The starting design is a 75-residue helical minibinder directed at a DUF2849 domain-containing protein from Pseudomonadota.

Target sequence: MAQQNHGPQMLTANRLRDGDVLYRKGSGWVLALAEGDVYADQASADAALAAAQAETVRNEFVAPYLFEVRVANGVITPVKEREIIRAAGPTVRADLGKQAGMVNV

Starting binder sequence: SIRRILDRLRSLYRRLKRSGKNPRDARVAKDMIEDIEDYVANNANPSEAAVVAIALGYAKPMSPESRREVERILQ

Predicted structure:
């Protein structure tokens, strides 16, 4: 049975050198969940995951996986609490939280 | 070893839960442990470096005291 669309997904991993939580954007990574690409269908999500998995041989990031999000009024919210916790910076509102923009891995 | 890291993280979780002083840190420790367990279960050759990276990612939103405890465990 082919799987049904489970709603939008994002791709996350951990940066190897410091463990920072990463979110996929294009062929690179961002630190802020809000900046990451949202994959609307399973085919695009699976392709992104496969590409990231192949890229792990470069030893720049580890443990890529897909996770479900909800998008409402331009706000991206992970479905699982574990992913909400991972998206948080040193403090939720400790002035800046996660930095926006593409990062070096 | 990964088993030693997990055992130490589990001990930290139990201390945090027992103390009750920072229930958010206890919840983060629990999620950290579960994510590492998932990583290990889904990978034929799990690496200690990946386990360390996963744990450090969860430690960043913890209180400074708990974050330092996690970092000590991972050395």
């Amino acid at each position: 049975m082919a799987q049904q669309n489970h709603g939008p997904q994002m791709l996350t991993a951990n940066r190897l050198r410091d463990g920072d939580v990463l979110y996929r954007k294009g062929s690179g990574w961002v630190l802020a969940l809000a900046e990451g690409d949202v994959y609307a269908d399973q085919a695009s999500a699976d392709a992104a995951l496969a590409a990231a998995q192949a890229e792990t041989v470069r030893n720049e990031f580890v443990a890529p996986y897909l996770f479900e999000v909800r998008v409402a009024n331009g706000v991206i919210t992970p479905v699982k609490e574990r992913e909400i916790i991972r998206a948080a910076g040193p403090t939720v509102r400790a002035d800046l939280g996660k930095q926006a923009g593409m990062v070096n891995v | 070893s990964i088993r030693r890291i997990l055992d130490r993280l589990r001990s930290l979780y139990r201390r945090l839960k027992r103390s009750g002083k920072n229930p958010r840190d206890a919840r983060v420790a629990k999620d950290m442990i579960e994510d590492i367990e998932d990583y290990v279960a889904n990978n034929a050759n799990p690496s200690e470096a990946a386990v360390v990276a996963i744990a450090l990612g969860y430690a960043k939103p913890m209180s400074p005291e708990s974050r330092r405890e996690v970092e000590r465990i991972l050395q």

The binder's second helix lies against a target helix bearing Arg82, Ile85 and Arg86, with binder Asp38 and Asp35 forming salt bridges to the two arginines. Its third helix covers the target's Val62–Ala63 loop and Asp18–Asp20 segment. All structures and outcomes here are computational predictions, not laboratory measurements. Each candidate is made from, and compared with, the best design so far, called the incumbent.

## Candidate 1: D35N

The D35N variant is predicted to associate more readily than the starting design. In helix 2, Asn35 gives up the salt bridge to target Arg86, keeps its packing on Arg82 and hydrogen-bonds to Tyr65. A neutral polar group may suit this site better than a charge. D35N is carried forward.

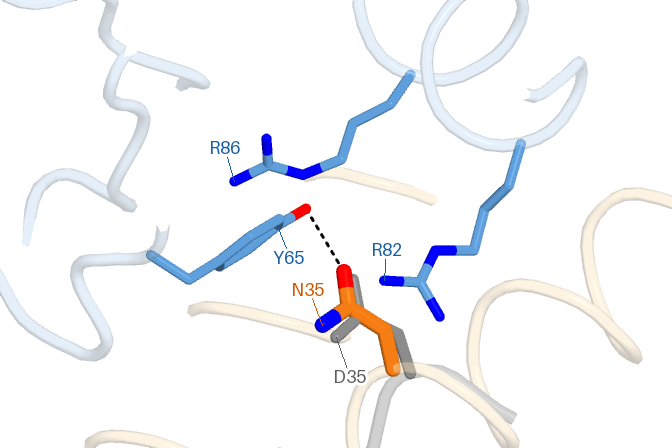
D35N with target Tyr65, Arg82 and Arg86, showing the old side chain in gray, the new in orange and target residues in blue. The close-ups each come from a single predicted structure, whose polar contacts are dashed; the discussion ignores those that don't recur across predictions.

## Candidate 2: N35Q and Y39Q

Together, N35Q and Y39Q amount to a large downgrade in predicted binding. Gln35 rests on target Tyr65 but loses the hydrogen bond and the Arg82 contact, while Gln39 scarcely reaches target Ala63, which the tyrosine covered. Either loss could be responsible.

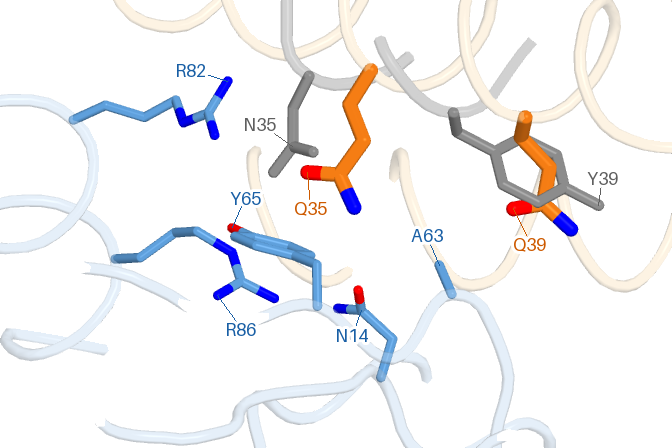
N35Q and Y39Q with target Asn14, Ala63, Tyr65, Arg82 and Arg86.

## Candidate 3: E34V

With E34V, computed affinity falls sharply. Both side chains only graze target Arg82, but binder Arg27, Asn35 and Pro61 each lose a packing contact. Valine's β-branching may disturb helix 2, or the glutamate's charge may help near the arginine.

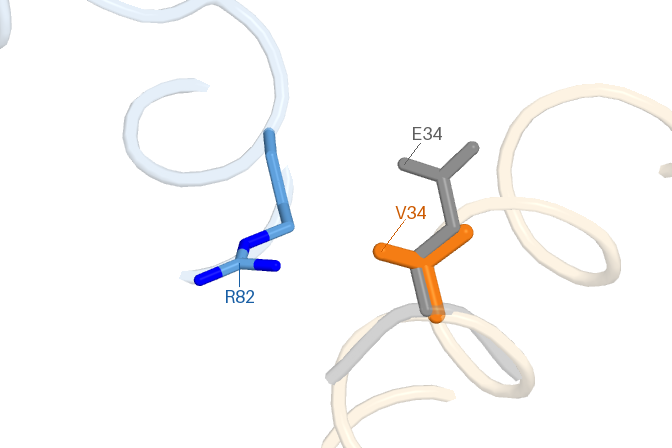
E34V with target Arg82.

## Candidate 4: E34T

The E34T variant is expected to associate less readily than the incumbent. Threonine also just brushes target Arg82, and binder Pro61 again leaves target Gly89. Like valine, threonine is uncharged and β-branched, so both explanations remain open.

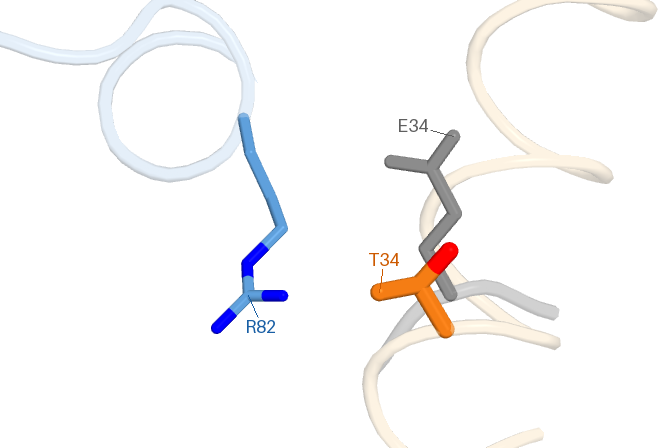
E34T with target Arg82.

## Candidate 5: D31I and Y39S

D31I with Y39S is a predicted downgrade. In helix 2, Ile31 adds target Glu81 to the existing Arg82 contact, but Ser39 hardly meets target Ala63, and binder Asn35 loses its hydrogen bond. Removing the aromatic ring is a plausible cause, although it is not isolated.

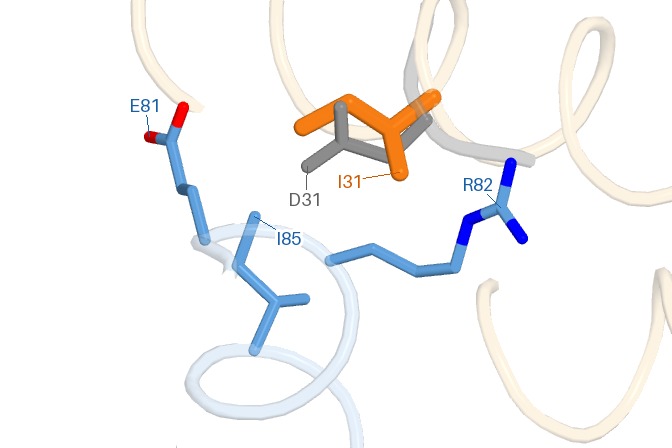
D31I with target Glu81, Arg82 and Ile85.

## Candidate 6: D31A and N35Q

Under D31A and N35Q, modelled affinity holds about level. Ala31 still packs on target Arg82, and Gln35 hydrogen-bonds to both Tyr65 and Arg82. Glutamine can thus be accommodated, which casts suspicion on Y39Q in candidate 2, though Ala31 may be compensating here.

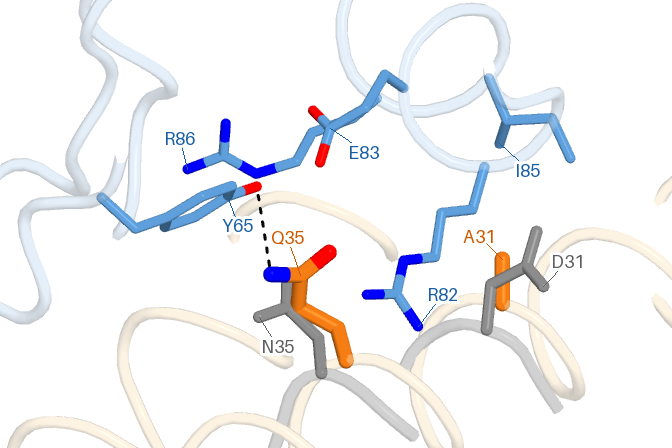
N35Q and D31A with target Tyr65, Arg82, Glu83, Ile85 and Arg86.

## Candidate 7: I54L

The I54L variant is predicted to associate far less readily. In helix 3, leucine keeps the contact with target Ala63 and adds Asn14, yet binder Asn35 loses its hold on target Tyr65 and Arg82. Moving the side chain's branch point may alter how the neighbouring helix sits.

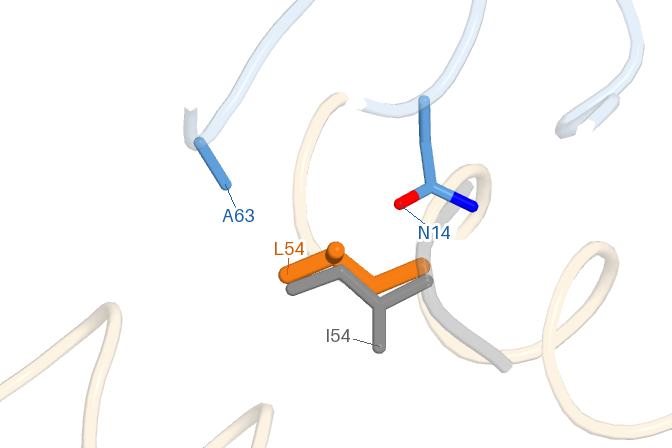
I54L with target Asn14 and Ala63.

## Candidate 8: Y39W

Y39W counts as a large downgrade in computed binding. Tryptophan packs on target Ala63 as tyrosine does, and only binder Pro61's contact with target Gly89 disappears. The contacts do not explain so large an effect, but an aromatic ring alone appears insufficient.

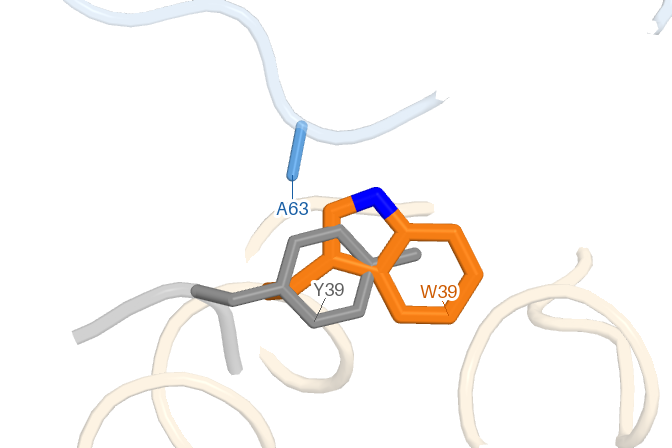
Y39W with target Ala63.

## Candidate 9: D31S and P61V

With D31S and P61V, predicted affinity rises. Ser31 retains the packing on target Arg82, while Val61, in helix 3, covers Ala88 as well as the Gly89 that proline touched. Binder Val28 and Tyr58 settle onto target Ile85 as binder Arg27 withdraws. Valine offers nonpolar surface and restores a helical backbone NH, but neither mutation can be credited alone. Both join D35N in the new incumbent.

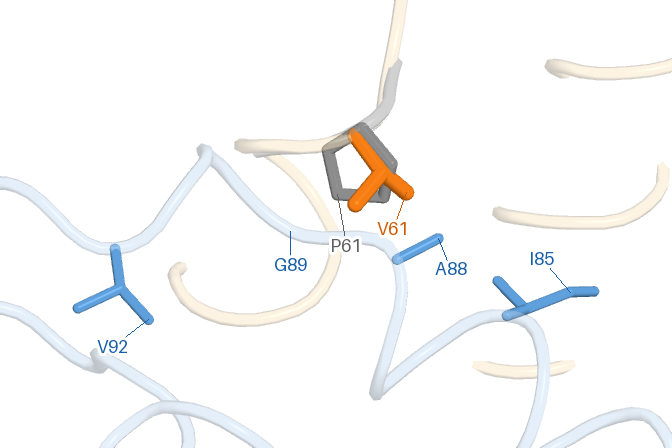
P61V with target Ile85, Ala88, Gly89 and Val92.

## Candidate 10: N35T

The N35T variant is expected to associate about as readily as the incumbent. Threonine packs on target Tyr65 without the hydrogen bond or the Arg82 contact, and binder Tyr58 gains a hydrogen bond to that arginine's backbone. The bond to Tyr65 therefore seems dispensable in this background. Asn35 stays.

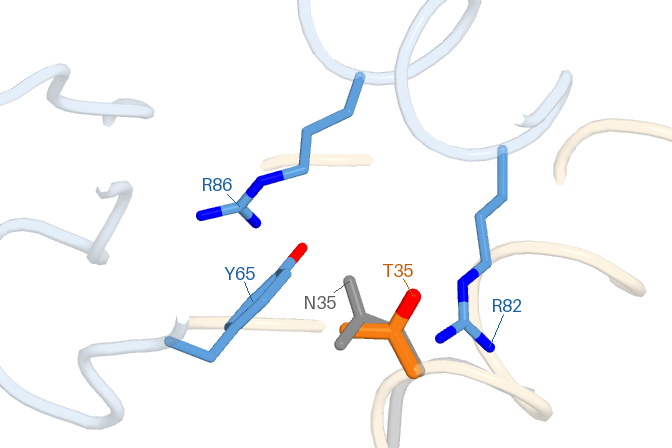
N35T with target Tyr65, Arg82 and Arg86.

## Candidate 11: N42G and S66G

N42G with S66G is neutral for predicted binding. These positions, in helices 2 and 4, have no lasting contact with the target before or after mutation, which probably explains their tolerance.

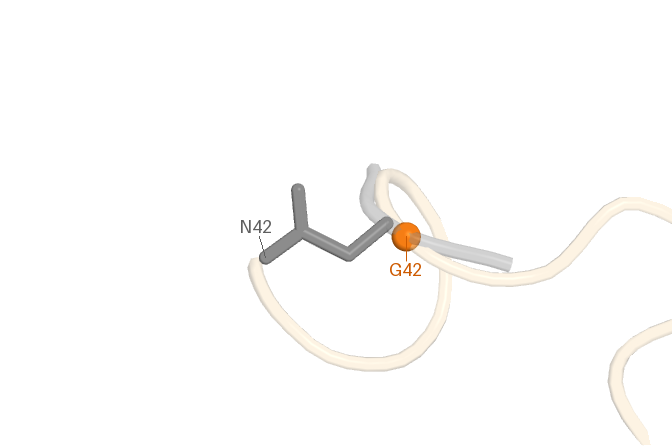
N42G, with no target residue near enough to draw.

## Candidate 12: S31A and A49R

S31A and A49R leave computed affinity essentially flat. Ala31 meets target Arg82 as serine does. In helix 3, Arg49 lies against target Leu16, which alanine only skims, but the extra contact brings no evident gain.

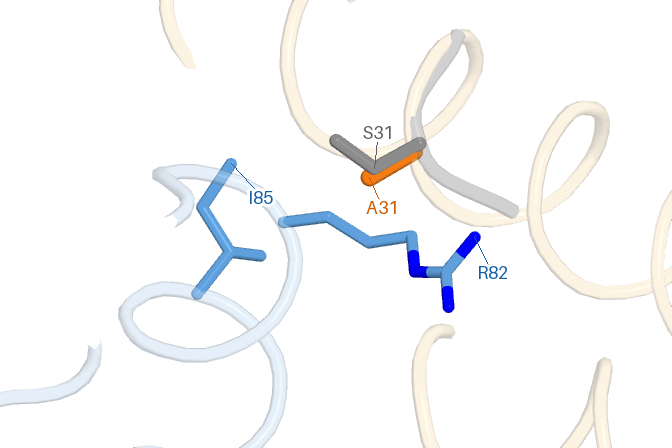
S31A with target Arg82 and Ile85.

## Candidate 13: K60R and V61Q

The variant carrying K60R and V61Q is modelled to associate about as readily as the incumbent. Arg60 preserves lysine's salt bridge to target Asp20, hydrogen bond to the Asp18 backbone and packing on Pro90. Gln61 keeps target Gly89 and trades Ala88 for Ile85, hydrogen-bonding to its backbone. Position 61 apparently need not be hydrophobic.

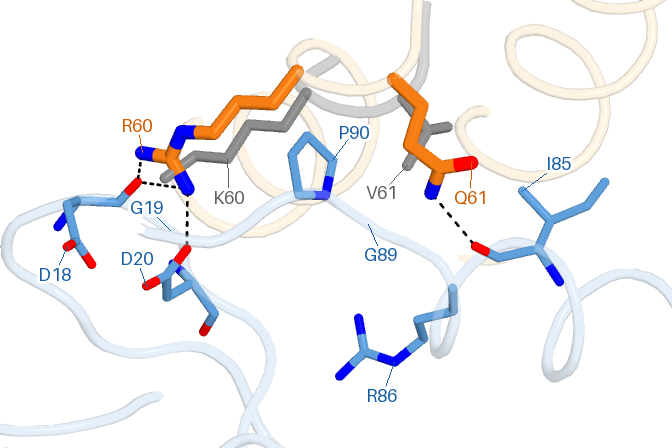
K60R and V61Q with target Asp18, Gly19, Asp20, Ile85, Arg86, Gly89 and Pro90.

## Candidate 14: S31A and L56R

S31A with L56R is a neutral change in the prediction. Ala31 stays on target Arg82, and Arg56, in helix 3, packs on target Asp18 just as leucine does. Despite the complementary charges, no salt bridge forms.

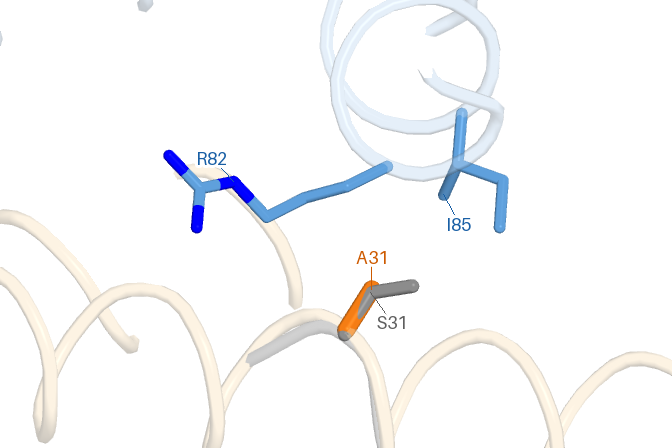
S31A with target Arg82 and Ile85.

## Candidate 15: S31A and A53E

With S31A and A53E, expected affinity is about unchanged. Ala31 now touches target Ile85 as well as Arg82. In helix 3, Glu53 keeps the backbone hydrogen bond to target Asn14, packs on Leu16, Gly19 and Val62, and hydrogen-bonds to the Gly19 backbone. These gains may be offset as binder Leu56 leaves target Asp18 and binder Tyr58 leaves Arg82.

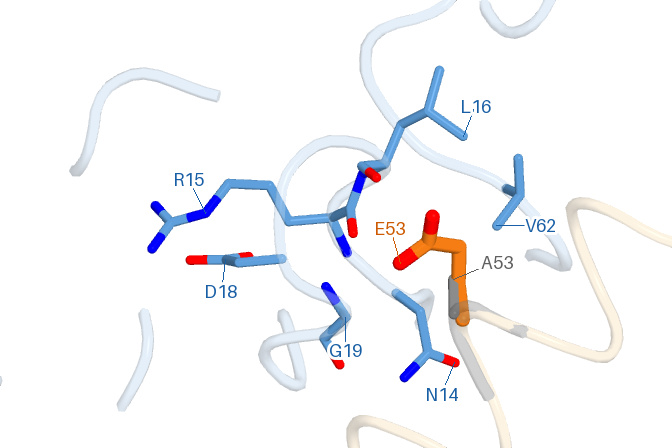
A53E with target Asn14, Arg15, Leu16, Asp18, Gly19 and Val62.

## Candidate 16: A49T

The A49T variant is predicted to associate much as the incumbent does. Threonine, like alanine, only skims target Leu16, consistent with a permissive position at the edge of the interface.

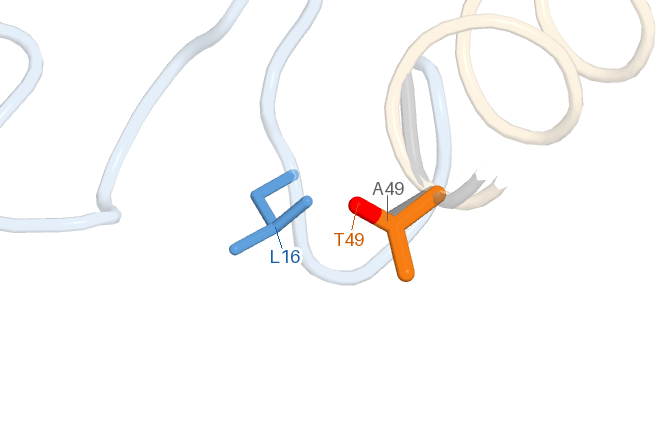
A49T with target Leu16.

## Candidate 17: L56F

L56F is neutral for modelled binding. Phenylalanine makes only glancing contact with target Asp18 and Gly19, so leucine's packing on Asp18 probably contributes little.

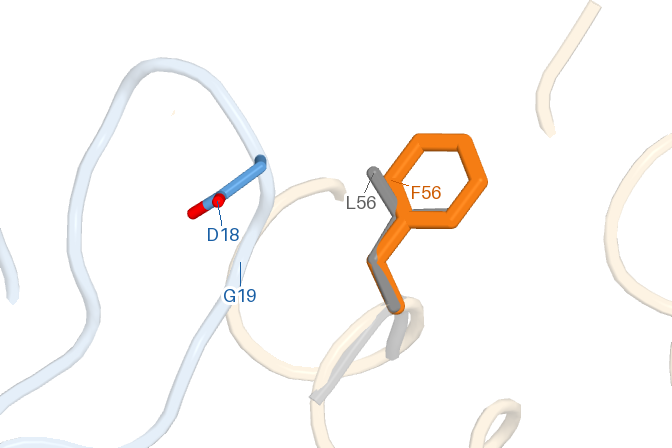
L56F with target Asp18 and Gly19.

## The final design and the target's preferences

The best design overall is candidate 9, carrying D31S, D35N and P61V. It is predicted to bind far better than the starting design, with a confidently modelled interface.

Final binder sequence: SIRRILDRLRSLYRRLKRSGKNPRDARVAKSMIENIEDYVANNANPSEAAVVAIALGYAKVMSPESRREVERILQ

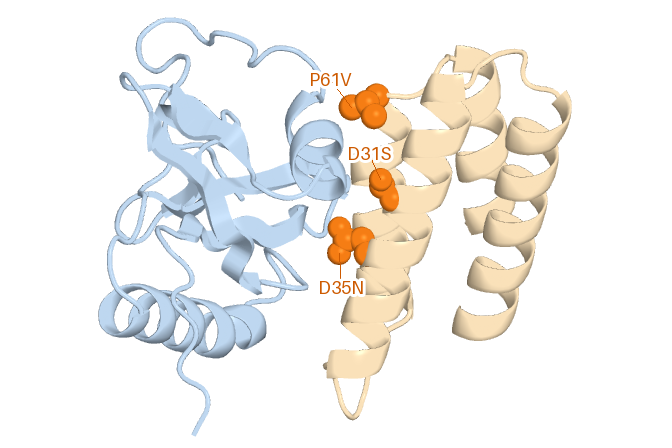
The final complex, with the target in pale blue, the binder in pale orange and side chains that differ from the start as orange spheres.

Over the target's Ala63, the predictions favor binder Tyr39 and Ile54. Along the target helix, they favor a small residue at binder position 31, either serine or alanine, and a neutral polar one at 35, facing target Tyr65 and Arg82. Binder position 61 accepts valine against target Ala88 and Gly89, or glutamine when paired with Arg60. Lysine or arginine at binder position 60 complements target Asp20.

The final interface also relies on contacts whose binder residues were never varied. Binder Arg27 and Asp38 form salt bridges with target Glu81 and Arg82, binder Val28 and Tyr58 cover target Ile85, and binder Ala50 rests on target Val62. Binder Gly57 hydrogen-bonds to target Gly19, backbone to backbone.

The predictions disfavor replacing binder Tyr39, even with tryptophan, exchanging Ile54 for leucine, or substituting a β-branched residue for Glu34, despite its slight contact. Binder positions 42, 49, 53, 56 and 66 tolerate the changes tried, but added contacts along this periphery bring no predicted gain.